# Sequence Determinants of Predicted Binding to the TfoX N-terminal Domain-Containing Protein of *Maritalea myrionectae*

The target is the TfoX N-terminal domain-containing protein from *Maritalea myrionectae*, possibly a single domain of it: MGKSTRVEIPDQQLAAFDHLVERFADIERKGKTSPYTSVNGHMFSLLGKDGVLGIRLSKADQATFRAQYESGDFIQHGAVMRDYVKVPDDLLLDITAMVPWFEKSHQHAQSLKPK

The starting design is an antibody Fv, with heavy-chain residues prefixed H:, light-chain residues prefixed L:, and each chain numbered sequentially as shown: VH: EVQLQESGPSLVKPSQTLSLTCSVTGDSIDDNLWSWIRKFPGNKLEYMGYILDEELTNYHPSLKSRISITRDTSKNQYYLQLNSVTTEDTATYYCARAPPFYWGQGTSVTVSS VL: DIVLTQSPATLSVTPGDSVSLSCRASQSFESPLHWYQQKSHESPRLLIKYVKELASGIPSRFSGSGSGTDFTLSINSVETEDFGMYFCQQNINFKLTFGGGTKLEIK

Predicted structure:
């Protein structure tokens, strides 16, 4: 069925994302072909079908992130996701460096009005 | 090829609930965002909202108090409920896979006494 | 919260004419601007995605251009099958909005 129309995420990026999420007991990884996380009805991370991770951050943390890493627009499902930063592959694969950013993303989403 | 087909009543009385079903073949609804769009008389399109999962829905602000989009992954179907309809809800309703690159055929709904 | 204003509302042409349809956004954005065609009694169909990328099966007489707030759908040498409604659509943070449409009709 989805074989001819579905792009599979590279194994390395998928494994890295799964290991990252596993570091957090209160976060469930959802999605089959494009994994994501959410809290209180707010998505805060998405691993796109192209293997690119985006995380939702506060405006201040977005500015800090972009000062430290090359990050372009995060575009998925025909949409530009302005509240998200695009995580470089090297950062995704460096769990020690990635965990603090993932935590900031989670905390930001928790601060939003629950849906 | 993904195919979407709307079904439901063509006539609903004011104050009642409009309930529509989208049946999907050629793709699984537990992937992607699945949406409802309507076209009013006069050819204006309104994006009503989408569902990604049971906790992740998003609705047009003007509809938030009376719209619900749900799914049944075992039937590969998703649903629109629009409460307290008025004649202003008369429209052709489409289901679509977001971004709306794939549309159903549409189902015409009239809200009238 | 992005408003898309399409102009003109109606465009009357003779087959063989070349035309341009305008879509203006209330705020500047990049790339997630899409164009759809809807003929009478049919569902909308995708013509152009991401400003300029032609959708599968769409004839090369259709093209898209623009950036910032100003976007254009062009049809080189209109054919009789091209008459109908044309909509632009933006997709920022999944808060999708459509333009009001341009009706392309035979003169």
């Amino acid at each position: 069925m989805g074989k001819s129309t579905r792009v599979e995420i590279p194994d390395q990026q998928l494994a890295a994302f799964d290991h990252l999420v596993e570091r957090f007991a209160d976060i469930e990884r959802k999605g089959k072909t494009s994994p994501y996380t959410s809290v209180n009805g707010h998505m805060f991370s998405l691993l796109g079908k192209d293997g690119v991770l985006g995380i939702r951050l506060s405006k201040a943390d977005q500015a800090t992130f972009r000062a430290q890493y090359e990050s372009g627009d995060f575009i998925q499902h025909g949409a530009v996701m302005r509240d998200y930063v695009k995580v470089p592959d090297d950062l995704l694969l460096d769990i020690t460096a990635m965990v603090p950013w993932f935590e900031k993303s989670h905390q930001h989403a928790q601060s939003l009005k629950p849906k | 090829e993904v195919q979407l087909q709307e079904s439901g009543p063509s006539l609903v009385k004011p104050s009642q609930t409009l309930s529509l079903t989208c049946s999907v073949t050629g793709d699984s609804i537990d992937d992607n965002l699945w949406s409802w769009i309507r076209k009013f008389p006069g050819n204006k399109l309104e994006y009503m909202g989408y569902i990604l999962d049971e906790e992740l829905t998003n609705y047009h602000p003007s509809l938030k108090s009376r719209i619900s989009i749900t799914r049944d992954t075992s039937k590969n179907q998703y649903y629109l409920q629009l409460n307290s309809v008025t004649t202003e809800d008369t429209a052709t309703y489409y289901c679509a896979r977001a971004p709306p690159f794939y549309w159903g055929q549409g189902t015409s709904v009239t809200v009238s006494s | 919260d992005i408003v898309l204003t399409q102009s003109p509302a109606t465009l009357s042409v003779t087959p063989g004419d070349s035309v341009s349809l305008s879509c203006r956004a209330s705020q500047s954005f990049e790339s997630p601007l899409h164009w759809y065609q809807q003929k009478s009694h049919e569902s909308p169909r995708l013509l152009i995605k991401y400003v300029k990328e032609l959708a599968s099966g769409i004839p090369s007489r259709f093209s898209g251009s623009g950036s910032g707030t100003d976007f254009t759908l062009s049809i080189n040498s209109v054919e009789t099958e091209d008459f109908g409604m044309y909509f632009c659509q933006q997709n920022i943070n999944f808060k999708l909005t459509f333009g009001g449409g341009t009706k392309l009709e035979i003169k």

Every structure, gain, loss and neutral result described here is a computational estimate, not a measurement.

## 1. H:D30P + L:N93D + L:F94V

The triple mutant H:D30P + L:N93D + L:F94V ranks far worse than the starting design, which remains the best design so far. In that design H:D30, in CDR-H1, forms a salt bridge with target K32. In CDR-L3, L:N93 pairs with V80 through backbone hydrogen bonding and its side chain bonds to the backbone of R82, while L:F94 packs against H77, A79 and M81. The mutant's modelled pose is too uncertain to show new contacts. Proline removes the charge at H:30 and valine the aromatic ring at L:94, either of which may contribute, but the three effects cannot be separated.

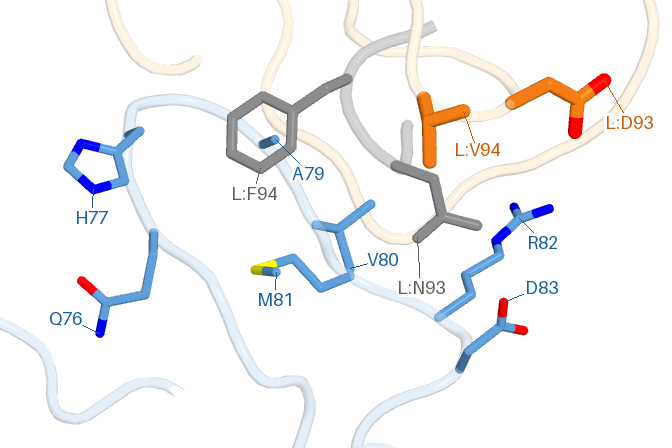
L:N93D and L:F94V near target residues Q76, H77, A79, V80, M81, R82 and D83, with the old side chains in gray, the new ones in orange and the target in blue; the mutant is laid onto the earlier design's pose. Each close-up shows one of several predicted models, with close polar atoms joined by dashes; some don't hold up in repeat predictions, and the text doesn't count them.

## 2. H:L56Y + H:P99Y + L:I92F

Combining H:L56Y, H:P99Y and L:I92F is predicted to destabilize the complex strongly, so the starting design is kept. H:L56, in CDR-H2, lies against target Y36, S38, G41, H42 and M43; H:P99, in CDR-H3, touches H77 and G78; L:I92, in CDR-L3, covers V80 and R82. No reliable pose replaces these contacts. All three replacements introduce larger aromatic side chains, which may fit poorly, though the result does not show which one matters.

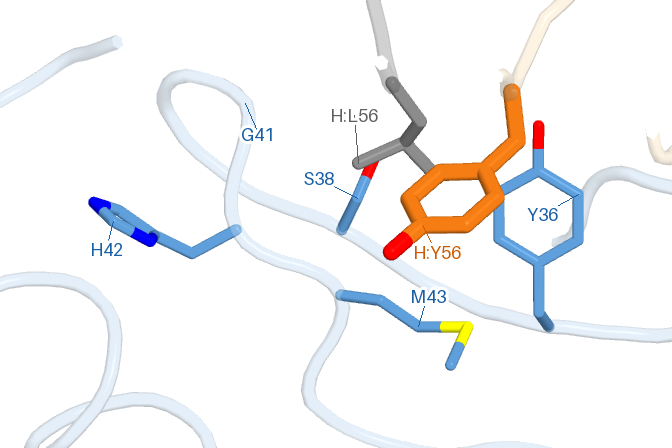
H:L56Y near target residues Y36, S38, G41, H42 and M43.

## 3. H:L56N

With the single replacement H:L56N, predicted affinity is far lower, and the best design so far is unchanged. Leucine at this CDR-H2 position packs against target Y36, S38, G41, H42 and M43. The mutant's pose is not predicted with confidence, so asparagine's own contacts cannot be read. A likely reason for the loss is polarity: asparagine offers much less hydrophobic surface to Y36 and M43.

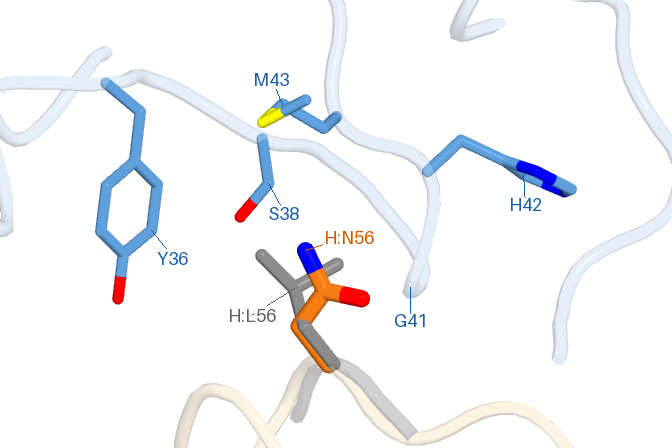
H:L56N near target residues Y36, S38, G41, H42 and M43, with the mutant laid onto the earlier design's pose.

## 4. L:H34L

The mutant L:H34L ranks worse than the best design so far and is not carried forward. In CDR-L1, the L:H34 side chain hydrogen-bonds to the backbone of target G78. The new pose is uncertain, but leucine's hydrocarbon side chain cannot form that bond, and this plausibly accounts for the predicted loss.

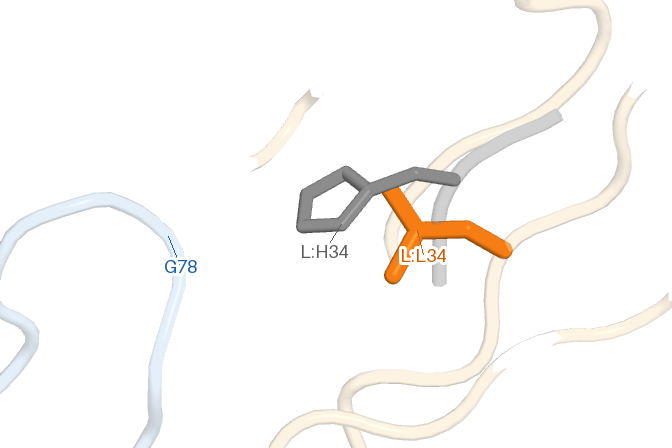
L:H34L near target residue G78.

## 5. L:I92E

L:I92E is predicted to destabilize the complex by a large margin, leaving the starting design in place. L:I92 sits in CDR-L3, against target V80 and R82. Glutamate could in principle attract the positive charge of R82, but no trustworthy pose shows it doing so. The loss may instead reflect a charged group taking the place of a hydrophobic one beside V80.

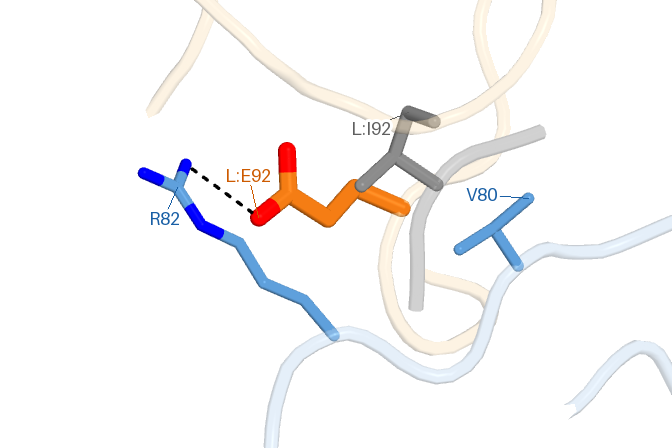
L:I92E near target residues V80 and R82.

## 6. H:D31R

Replacing the CDR-H1 aspartate to give H:D31R lowers the predicted affinity, and the best design so far stands. H:D31 forms a salt bridge with target R6 and both hydrogen-bonds to and packs against T33. The model gives no dependable contacts for the arginine. Reversing the charge probably turns attraction to R6 into repulsion.

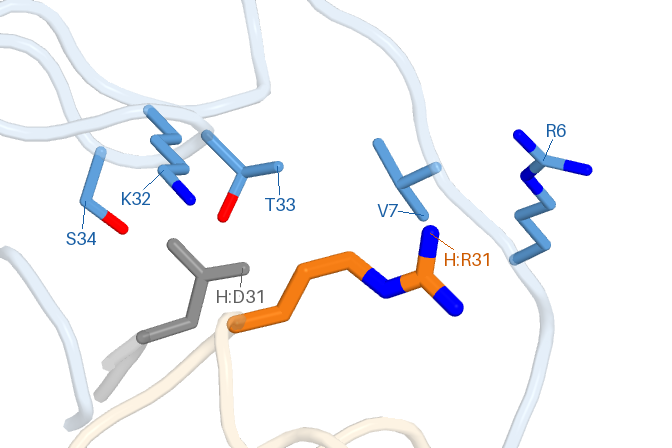
H:D31R near target residues R6, V7, K32, T33 and S34.

## 7. L:P32L

The mutant L:P32L ranks lower than the best design so far, which is retained. L:P32 is a CDR-L1 residue resting against target A79 and V80. Both proline and leucine are nonpolar, so a simple loss of hydrophobic character does not explain the result. With the mutant's pose unresolved, the contacts leave the cause open.

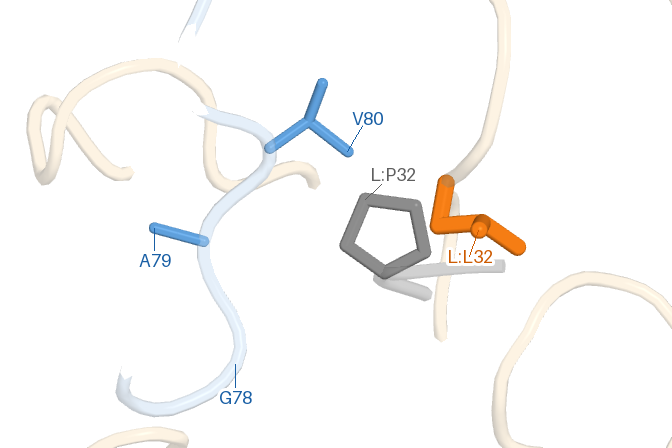
L:P32L near target residues G78, A79 and V80.

## 8. H:D53A

For H:D53A, predicted affinity is far lower, and the starting design is again kept. This CDR-H2 aspartate forms a salt bridge with target K30, along with a hydrogen bond and packing to Y36. The mutant has no well-defined pose. Alanine carries neither charge nor a polar side-chain group, so losing the salt bridge and hydrogen bond is a reasonable explanation.

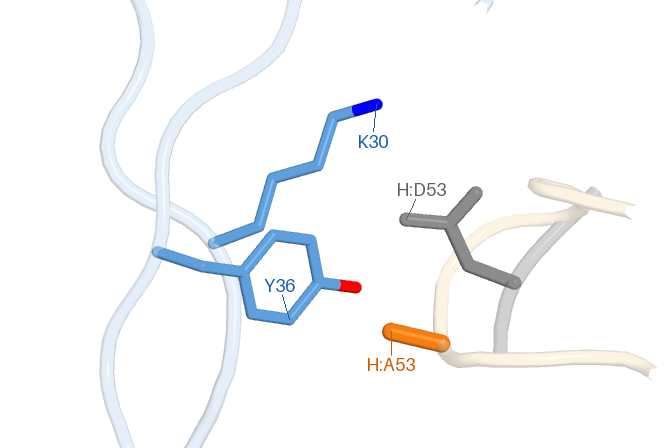
H:D53A near target residues K30 and Y36, with the mutant laid onto the earlier design's pose.

## 9. L:N91S + L:N93D + L:F94W

The triple mutant L:N91S + L:N93D + L:F94W is predicted to stabilize the complex; it becomes the best design so far and is carried forward. All three positions lie in CDR-L3.

L:S91 keeps the backbone pairing with target V80 and the packing against A79, but loses the old asparagine's contacts with G78. L:D93 keeps its bonds to V80 and the backbone of R82, and adds a salt bridge with R82. L:W94 still covers H77, A79 and M81, reaches M43, L46 and Q76 as well, and hydrogen-bonds to the backbone of Q76.

The pose also shifts. H:D30 loses its salt bridge with K32 and gains a backbone hydrogen bond to T33; H:D31 exchanges its T33 contacts for packing against R6; H:L52, in CDR-H2, now meets H77. The added charge pairing and larger aromatic surface may both help, but their shares are not isolated.

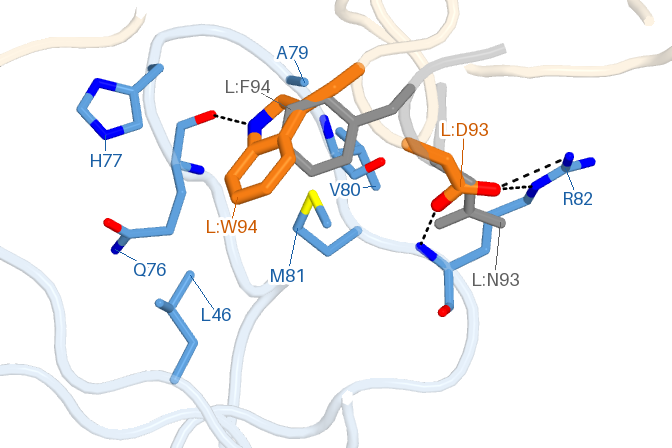
L:F94W and L:N93D near target residues L46, Q76, H77, A79, V80, M81 and R82.

## 10. H:D30N

On this new background, H:D30N ranks worse, so the triple mutant remains the best design so far. After the shift, H:D30 packs against target R6 and T33, forms a salt bridge with R6 and makes a backbone hydrogen bond to T33. Asparagine retains only the last of these. Nearby, H:D31 loses its packing against R6, and H:D53 its hydrogen bond to the backbone of T33. The missing negative charge at position 30 is the likeliest cause.

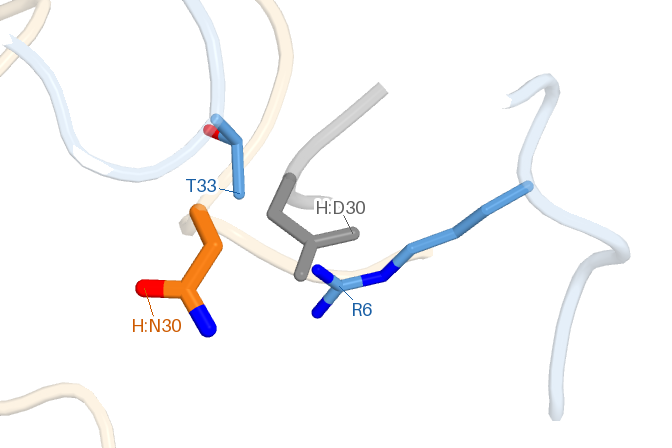
H:D30N near target residues R6 and T33.

## 11. H:L56I + H:A98G + L:S31G

The combination H:L56I + H:A98G + L:S31G is predicted to destabilize the complex strongly and is set aside. In the best design so far, H:L56 packs against target Y36, whereas H:A98, in CDR-H3, and L:S31, in CDR-L1, make only marginal contact with H77 and V80 respectively. No secure pose is available for the mutant. Isoleucine is as hydrophobic as leucine but differently shaped, and glycine removes both small side chains; the contacts do not reveal which change is costly.

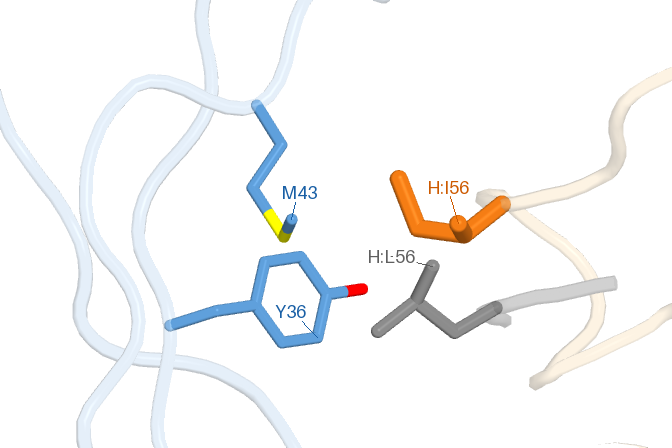
H:L56I near target residues Y36 and M43.

## 12. H:D30E

The mutant H:D30E ranks better than the best design so far and takes its place. Glutamate keeps the salt bridge with target R6 and the packing against R6 and T33. The backbone hydrogen bond at this CDR-H1 position moves from T33 to K49. Glutamate has the same charge as aspartate on a longer side chain, which is consistent with the retained salt bridge, but the contacts change too little to explain the gain fully.

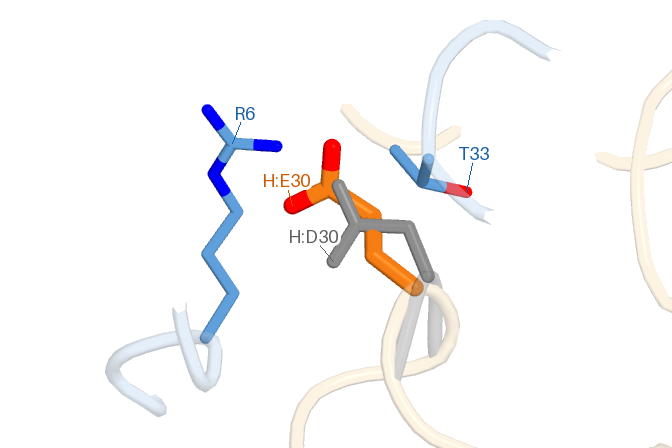
H:D30E near target residues R6 and T33.

## 13. H:L52R + L:Y50A + L:D93G

Predicted affinity is far lower for H:L52R + L:Y50A + L:D93G, and the H:D30E mutant remains the best design so far. There, H:L52 packs against target S34 and H77, L:Y50, in CDR-L2, grazes G78, and L:D93 holds R82 through a salt bridge and a hydrogen bond to its backbone. The mutant's pose is unclear. Glycine cannot supply the side-chain interactions of L:D93, and this may contribute, but the other two replacements may matter as much.

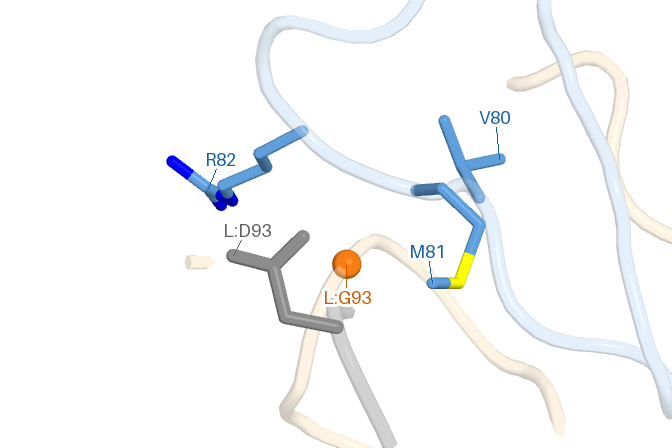
L:D93G near target residues V80, M81 and R82.

## 14. H:L33F

H:L33F ranks far worse than the best design so far and is not adopted. Leucine at this CDR-H1 position packs against target H77, and so does phenylalanine. The pose nevertheless shifts, and the neighbouring H:D31 loses its packing against V7. The bulkier ring may force this adjustment, although the contacts alone do not account for so large a loss.

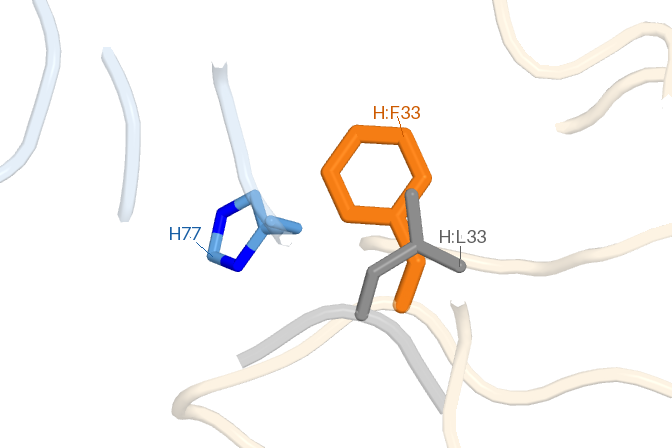
H:L33F near target residue H77.

## 15. H:N58D + H:A98G + L:I92V

The triple mutant H:N58D + H:A98G + L:I92V is predicted to destabilize the complex, so the best design so far is unchanged. H:N58, in CDR-H2, has no steady target contact, and its aspartate replacement only approaches K115. Position H:98 stays at the edge of H77 with either residue, and L:V92 still packs against R82 as isoleucine does. These nearly unchanged contacts do not explain the lower rank.

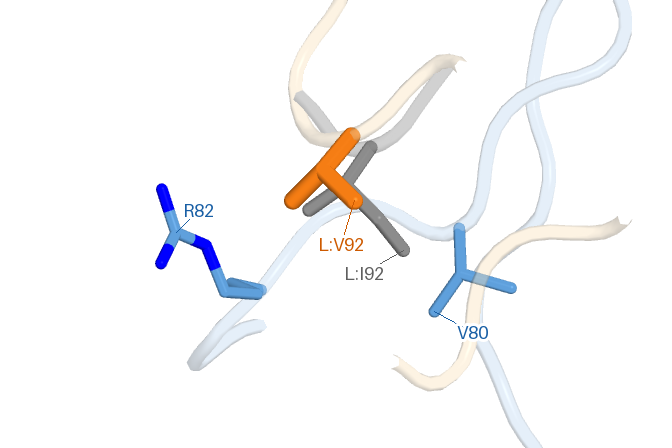
L:I92V near target residues V80 and R82.

## 16. H:L52V

With H:L52V, predicted affinity is lower, and the best design so far is kept. The CDR-H2 leucine packs against target S34 and H77; valine packs against Y36 instead. H:P99 gains contact with H77, but this does not offset the loss. Valine's shorter side chain may be less able to fill the space beside H77.

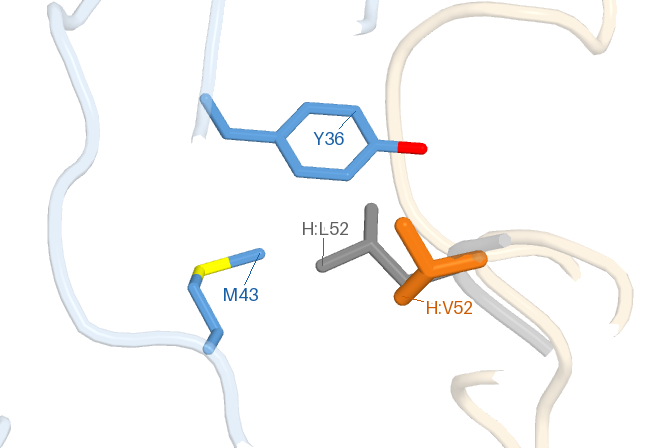
H:L52V near target residues Y36 and M43, with the old binder laid onto the new pose.

## 17. H:D31R

Made now on the best design so far, H:D31R ranks far worse and is rejected. In this pose, H:D31 packs against target R6 and V7, hydrogen-bonds to the backbone of V7 and forms a salt bridge with K49. Arginine's own contacts cannot be modelled reliably. Its positive charge would probably be repelled by R6 and K49.

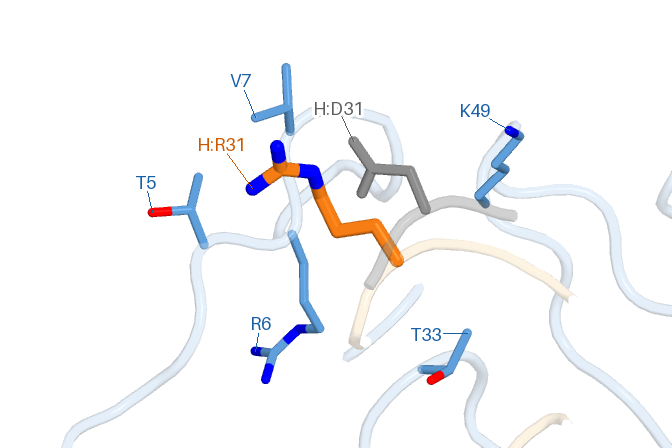
H:D31R near target residues T5, R6, V7, T33 and K49.

## 18. H:D53Y

The mutant H:D53Y is predicted to destabilize the complex greatly, and the best design so far stands. The aspartate's side chain hydrogen-bonds to T33 and to the backbone of K32, T33 and S34 on the target, and packs against G31 and S34. Tyrosine still meets S34, adds packing against Y36 and L46, and hydrogen-bonds to H77.

Around it, H:E30 gains a salt bridge with K32 and H:D31 a hydrogen bond to T33, but both lose their packing against R6, and H:D31 its bond to the backbone of V7. The new contacts evidently do not compensate, perhaps because the compact, charged group is gone.

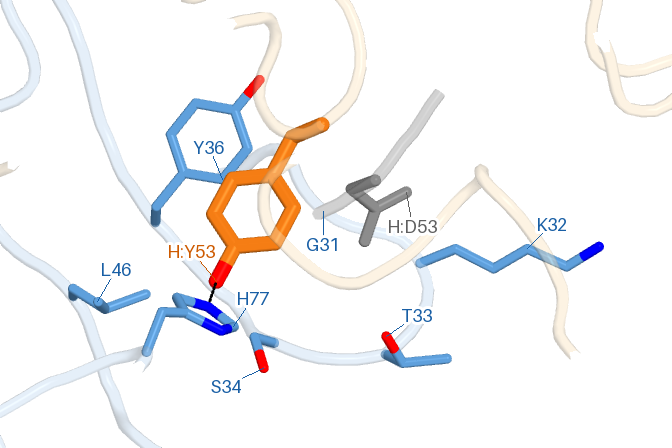
H:D53Y near target residues G31, K32, T33, S34, Y36, L46 and H77.

## The best design overall

The best design overall is the H:D30E mutant built on L:N91S + L:N93D + L:F94W. It ranks far better than the starting design, and its modelled interface is held with moderate confidence: VH: EVQLQESGPSLVKPSQTLSLTCSVTGDSIEDNLWSWIRKFPGNKLEYMGYILDEELTNYHPSLKSRISITRDTSKNQYYLQLNSVTTEDTATYYCARAPPFYWGQGTSVTVSS VL: DIVLTQSPATLSVTPGDSVSLSCRASQSFESPLHWYQQKSHESPRLLIKYVKELASGIPSRFSGSGSGTDFTLSINSVETEDFGMYFCQQSIDWKLTFGGGTKLEIK

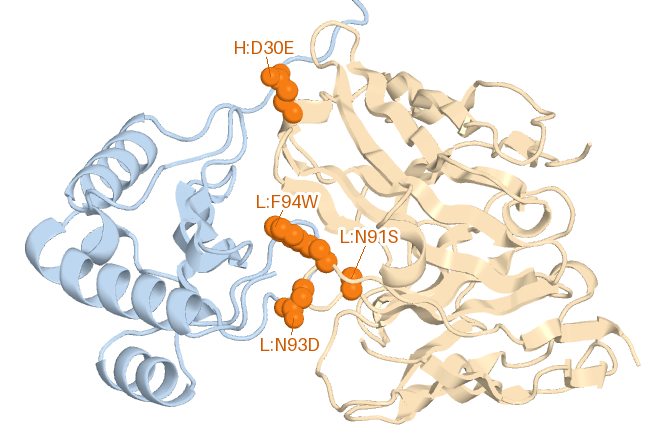
The whole final complex, with the target in pale blue, the binder in pale orange, and the side chains that differ from the start as orange spheres.

## What this target wants from a binder

The predictions favor negative charge in the heavy chain facing the target's basic stretch around R6, K30, K32 and K49. Position H:30 favors glutamate over aspartate, and aspartate over asparagine. H:D31 is best left acidic, since arginine fails in both backgrounds. H:D53 favors a short acidic side chain; neither alanine nor tyrosine replaces it.

Beside Y36, M43 and H77, the predictions favor leucine at H:33, H:52 and H:56. Phenylalanine at H:33, valine at H:52 and asparagine at H:56 all rank worse alone. Tyrosine and isoleucine at H:56 also accompany large losses, but only within combinations.

In the light chain, L:P32 and L:H34 are better kept than changed to leucine. L:I92 favors a hydrophobic side chain over glutamate, while the valine and phenylalanine results remain confounded with other changes. Serine, aspartate and tryptophan at L:91, L:93 and L:94 work as a set: the acid pairs with R82 and the broad aromatic surface covers M43 to M81, though neither is proven alone. What to avoid is positive charge facing the basic stretch, polar groups in the leucine contacts, and the assumption that added contacts guarantee higher predicted affinity.